A methionine at the very end of a helix marked this site on the ribonuclease P protein component. A proline and an aspartate came just before it, and a loop carrying an arginine led away from it. The binder was a nanobody, numbered here sequentially along its chain, as is the target.

Target sequence: MPPAVSVCASSGISVLRKRSDFLKAARARRQGAGSMMVQARKRDAGEAEGIRVGFTCSKKVGNAVARNRAKRRLREAARLVLPDMGRPGWDYVLIGRPSDTASRPFDGLLDDLRRALRKLHAPKP

Starting nanobody: QLQLVESGGGLVQAGGSMRLSCAASRNVENYIRGWHRQAPGKQRELVAKISWNRITYADSVKGRFTISRDNTKNTVYLQMNSLKVEDTAVYYCAAYNVYEEKTYWGQGTQVTVSS

All structures and binding outcomes described here were computational estimates, and none was measured.

In the starting model, N30 and I32 of the binder's CDR1 rested on target R87 and D84, respectively. CDR2 residues S51 to R54 lay around target P83 and D84, while CDR3 residues V98 to E101 reached target M85 and the stretch from L117 to P123. Each trial mutated the best design so far, the incumbent, and was compared with it.

Trial 1 changed Y to F at position 99, and the variant was predicted to underperform the incumbent. The tyrosine had lain against target M85, R87, L117, R118 and H121 and hydrogen-bonded to the M85 backbone. Phenylalanine keeps the ring but lacks the hydroxyl, so loss of that bond was a plausible cause, although the variant could not be placed reliably.

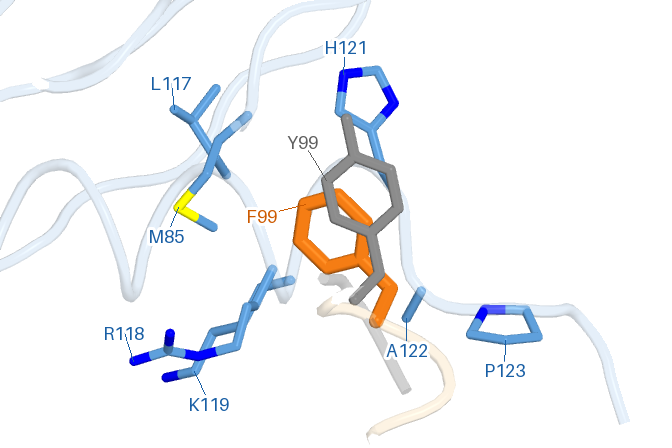
Y to F at position 99 is laid onto the incumbent's pose, with the old side chain gray, the new one orange and target residues, including M85, R118 and H121, blue. Here and below, any dashes link polar atoms that lie close in one sampled model; the text goes by what most predictions agree on, which may be fewer bonds.

With S to L at position 51, R to Y at 54, V to I at 98 and E to S at 100 in trial 2, the binder's predicted hold loosened. Binder S51 had hydrogen-bonded to target D84 and the P83 backbone, and binder R54 had formed a salt bridge with D84. Depriving the aspartate of these partners may have been costly, but no pose was dependable and no mutation was isolated.

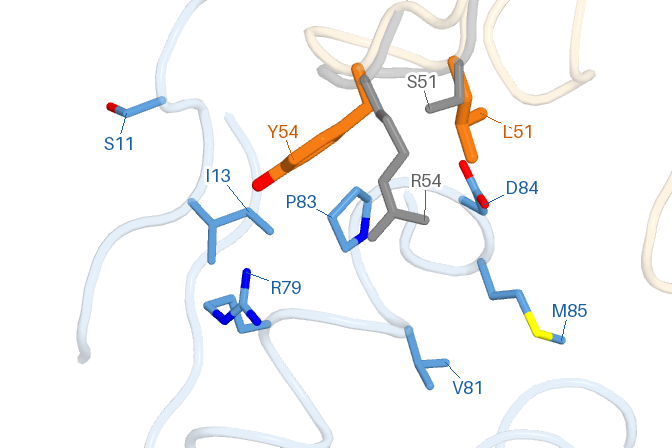
R to Y at 54 and S to L at 51 are laid onto the incumbent's pose near target P83, D84 and M85.

Trial 3 assessed N to M at position 30, I to M at 55, Y to D at 99 and E to D at 101; the binder was predicted to fall behind the incumbent. Binder I55 had made no steady contact, but the aspartates removed the ring at 99 and shortened the side chain paired with target R118. Either could have contributed, and the new arrangement remained uncertain.

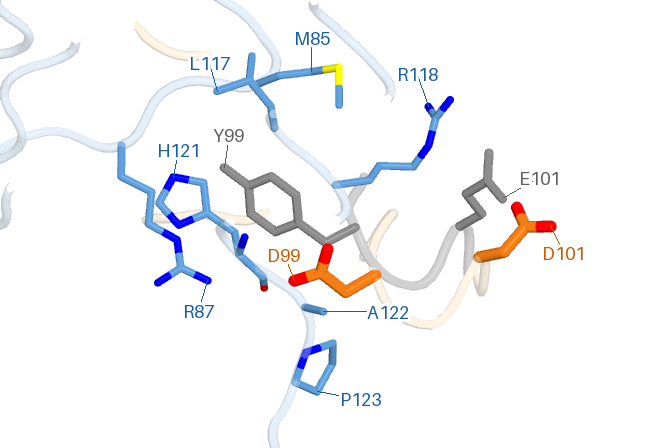
Y to D at 99 and E to D at 101 are overlaid on the incumbent's pose beside target M85, R87 and R118.

Trial 4 changed Y to E at position 99, and its computed standing was below the incumbent's. Target R87 and R118 might seem to invite an acid, yet no convincing pose emerged. A carboxylate apparently could not replace the broad surface and hydrogen-bond donor of tyrosine.

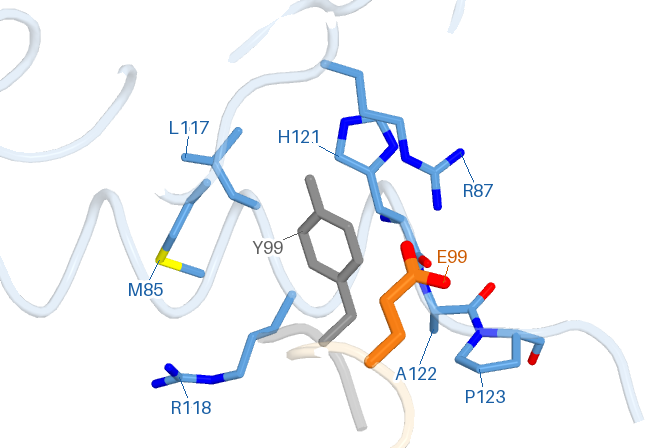
Y to E at 99 is overlaid on the incumbent's pose among target M85, R87, R118 and H121.

With I to F at position 50, V to Y at 98, Y to P at 99 and E to G at 101 in trial 5, the modelled hold weakened. Binder I50 had no lasting contact, whereas V98 had leaned on target M85. Losing both the ring at 99 and the charge facing target R118 offered a likely explanation, though the geometry was unresolved.

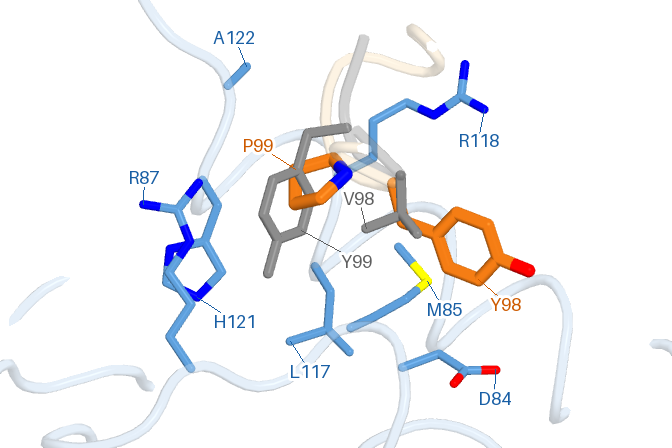
Y to P at 99 and V to Y at 98 appear with target D84, M85, R87 and R118.

Trial 6 assessed N to L at position 53; the binder was predicted to outperform the incumbent by a wide margin, and replaced it. The asparagine had touched target P83 and hydrogen-bonded to the backbone of S10 and S11. Leucine instead settled against target G12, I13 and P83, and its own backbone hydrogen-bonded to that of P83. The pose shifted, and binder W52 lost contact with target G12. This largely nonpolar patch seemed better served by a hydrocarbon side chain than by an amide, whose hydrogen bonds must repay the cost of leaving water.

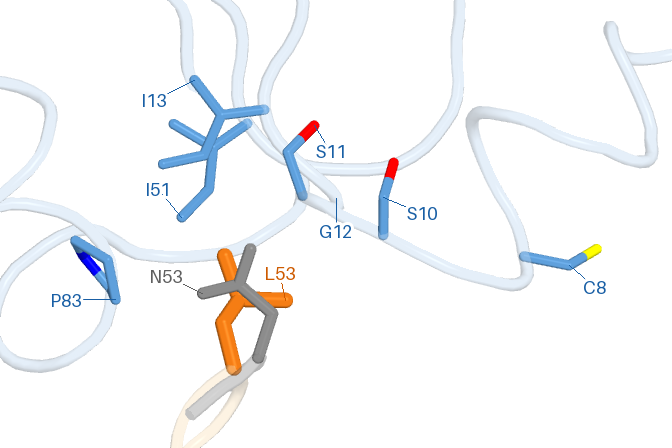
N to L at 53 appears with target S10, S11, G12, I13 and P83.

Trial 7 combined W to L at position 52, Y to R at 99, E to D at 100 and E to S at 101, and its predicted standing was far below the new incumbent's. The set removed the ring on target P88, the ring on M85 and the acid paired with R118. It also introduced a positive charge near target arginines, but without a trustworthy pose these possible costs could not be separated.

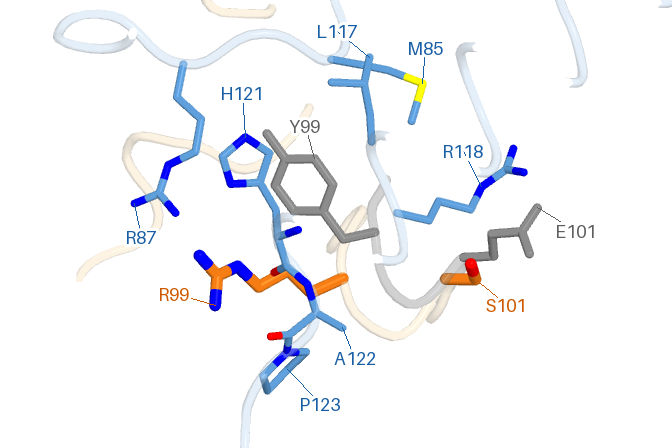
Y to R at 99 and E to S at 101 are laid onto the incumbent's pose near target M85, R87 and R118.

With E to D at position 100 alone in trial 8, the predicted hold was essentially unchanged, and the incumbent stayed. Glutamate had rested on target P123, which the shorter aspartate only grazed. That contact therefore seemed to contribute little.

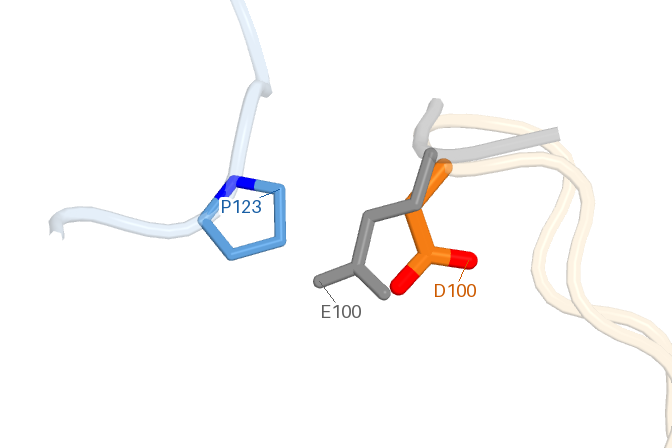
E to D at 100 is shown beside target P123.

Trial 9 assessed Y to E at position 99, now in the presence of L53; the binder was predicted to underperform the incumbent severely. The tyrosine had still bonded to the target's M85 backbone and lain against M85, R87, R118 and H121, whereas glutamate again gave no reliable pose. The gain in CDR2 had evidently not made this residue dispensable.

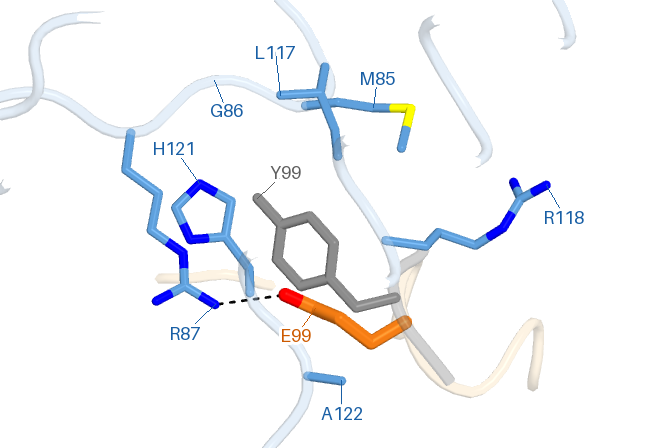
Y to E at 99 is shown among target M85, G86, R87, R118 and H121.

Trial 10 brought together N to I at position 30, I to R at 32, R to K at 54 and Y to T at 99, and the computed result fell far short of the incumbent. Binder N30 had only brushed target R87, while I32 and R54 both met target D84. Threonine's hydroxyl lacks tyrosine's reach, and lysine lacks arginine's flat hydrogen-bonding group. Either might have mattered, but the complex was too uncertain to say.

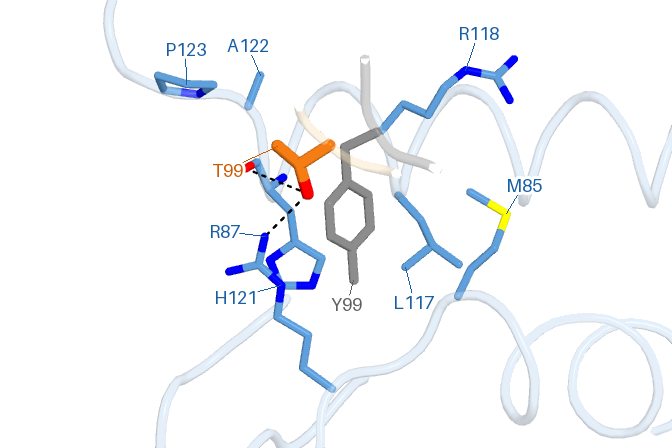
Y to T at 99 is drawn with target M85, R87, R118 and H121.

With R to L at position 54 in trial 11, the predicted hold loosened greatly. Arginine had lain along target P83 and D84, formed a salt bridge with D84 and hydrogen-bonded to the L80 backbone. Leucine can supply neither polar interaction, which probably explained the loss, although no credible pose was available to confirm it.

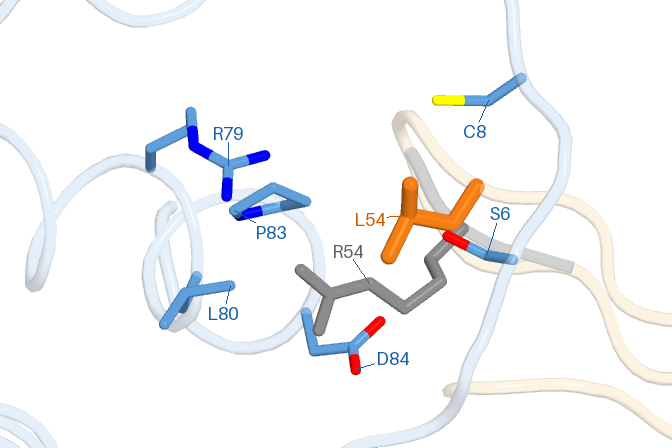
R to L at 54 is drawn with target R79, L80, P83 and D84.

Trial 12 assessed L to V at position 53; the binder was predicted to underperform the incumbent. Valine still touched target G12, I13 and P83, but the backbone hydrogen bond to P83 disappeared. Binder R54 also lost its packing against target D84, and binder V98 its backbone hydrogen bond to target R118. Nonpolar character alone thus seemed insufficient: a shorter side chain, branched nearer the backbone, may have seated the loops less well.

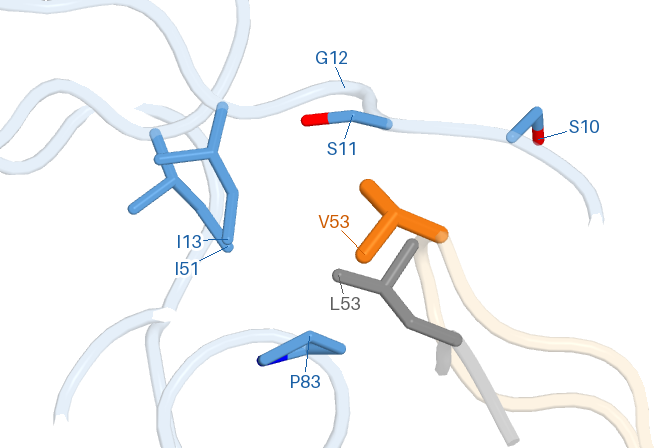
L to V at 53 appears beside target G12, I13 and P83.

Trial 13 changed E to Y at position 101, and its predicted standing was below the incumbent's. Tyrosine preserved the contact with target R118 but could not keep the salt bridge. The comparison suggested that glutamate's charge added something that packing alone did not.

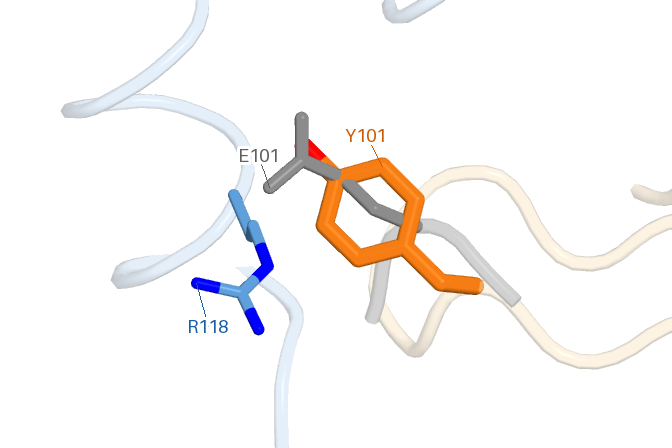
E to Y at 101 appears beside target R118.

With N to S at position 30, R to F at 54, V to I at 98 and Y to R at 99 in trial 14, the computed hold slackened sharply. The variant, which found no well-defined pose, lacked both the arginine paired with target D84 and the tyrosine bonded to target M85. Earlier single mutations made these likelier causes than the milder changes at 30 and 98.

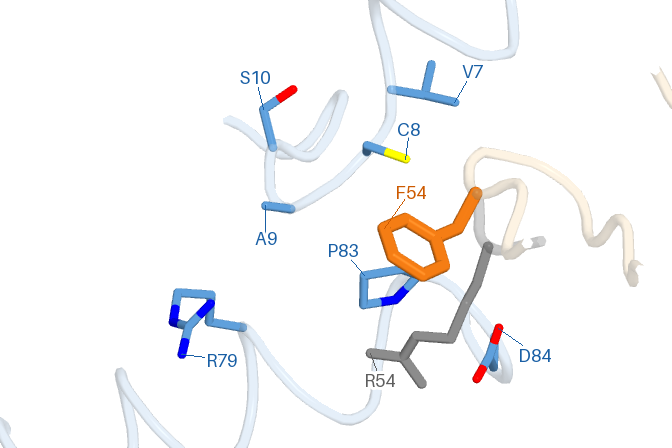
R to F at 54 is shown with target R79, P83 and D84.

Trial 15 assessed N to S at position 30 alone; the binder was predicted to perform like the incumbent, which was retained. Both small polar side chains made only glancing contact with target R87, so there was apparently little to lose.

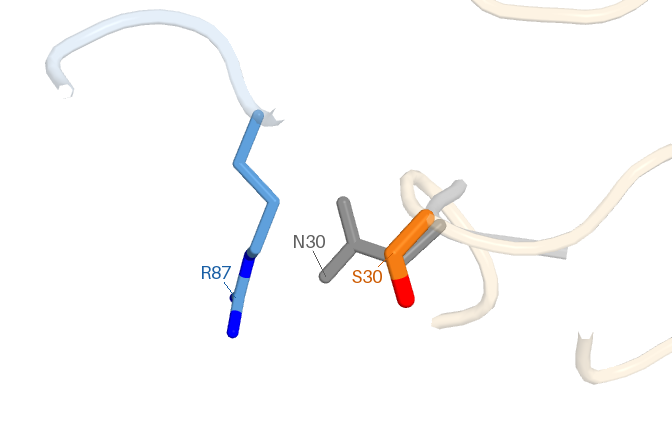
N to S at 30 is shown next to target R87.

Trial 16 changed W to H at position 52, and the variant was predicted to outperform the incumbent and took its place. Histidine lay against target P88, as tryptophan had. Elsewhere, binder Y99 gained a hydrogen bond to target R87, while binder V98 lost its backbone bond to target R118. The smaller ring may have let the loops settle differently, but this exchange of contacts did not clearly explain the gain.

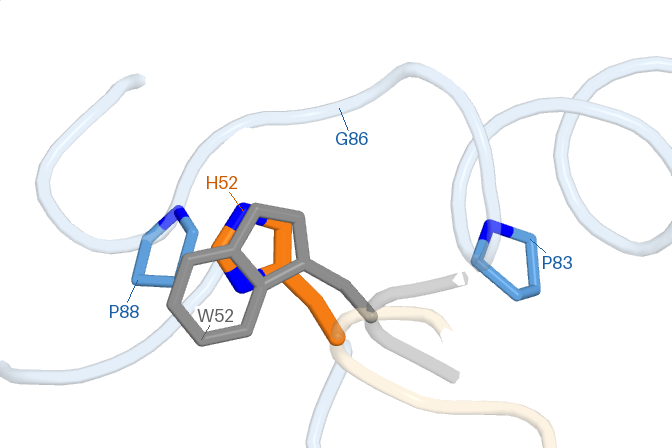
W to H at 52 is drawn with target P83, G86 and P88.

With Y to A at position 99 in trial 17, the predicted hold became far looser. Alanine touched only target A122. The hydrogen bonds to target M85 and R87 were gone, along with the packing against those residues, R118 and H121. A methyl group presumably left most of this surface unengaged.

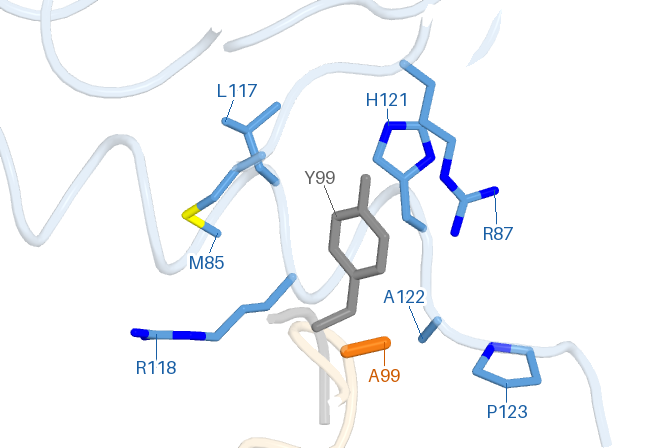
Y to A at 99 is drawn among target M85, R87, H121 and A122.

Trial 18 assessed N to Y at position 30, H to Y at 52, V to P at 98 and E to R at 100; the binder was predicted to outperform the incumbent, and all four mutations were carried forward. Y30 extended its position's contact from target R87 to P88, and Y52 reached target I51 as well as P88. P98 and R100 kept their predecessors' contacts with target M85 and P123, respectively. Broader aromatic packing or a loop stiffened by proline might have helped, but no single mutation could be credited.

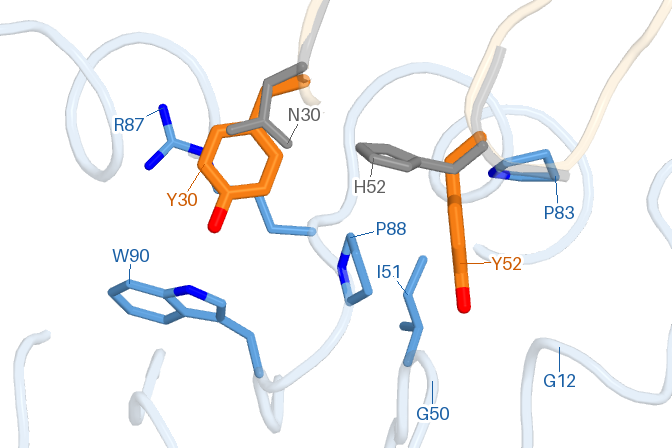
H to Y at 52 and N to Y at 30 appear with target I51, R87, P88 and W90.

Trial 19 changed Y back to N at position 30, and the variant roughly matched the incumbent in the prediction without displacing it. Asparagine kept the contact with target R87 and lost that with P88, while binder P98 gained a backbone hydrogen bond to target R118. The preceding gain therefore probably lay among the mutations at 52, 98 and 100.

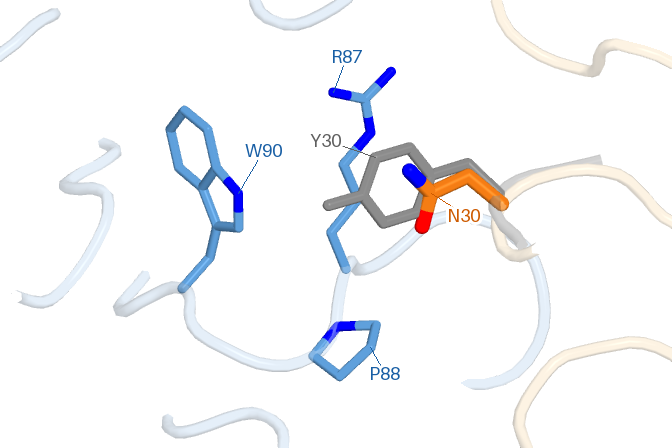
Y to N at 30 appears with target R87, P88 and W90.

The best design overall was that of trial 18, which differed from the start in carrying Y30, Y52, L53, P98 and R100. Its interface was modelled with confidence, and its predicted binding ranked far above that of the starting nanobody.

Final nanobody: QLQLVESGGGLVQAGGSMRLSCAASRNVEYYIRGWHRQAPGKQRELVAKISYLRITYADSVKGRFTISRDNTKNTVYLQMNSLKVEDTAVYYCAAYNPYREKTYWGQGTQVTVSS

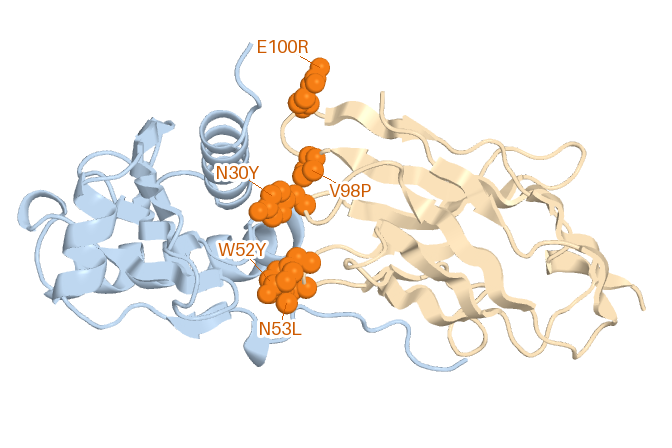
The whole final complex is shown with the target pale blue, the binder pale orange and the side chains that differ from the start as orange spheres.

The predictions favored a binder built around positions 53, 54 and 99. Leucine at 53 covered target G12, I13 and P83 while bonding backbone to backbone with P83. Arginine at 54 paired with target D84 and reached the L80 backbone, and tyrosine at 99 bonded to the target's M85 backbone while lying among M85, R87, R118 and H121. Glutamate at 101 added a salt bridge to target R118. At 52, facing target P88, histidine was preferred to tryptophan, and tyrosine served in the best design. Binder I32, S51 and P98 met target D84 or M85 but were never varied alone, while positions 30 and 100 tolerated the single changes tried. The predictions disfavored asparagine or valine at 53, loss of the charge at 54 or 101, and every replacement tried for the tyrosine at 99, even phenylalanine.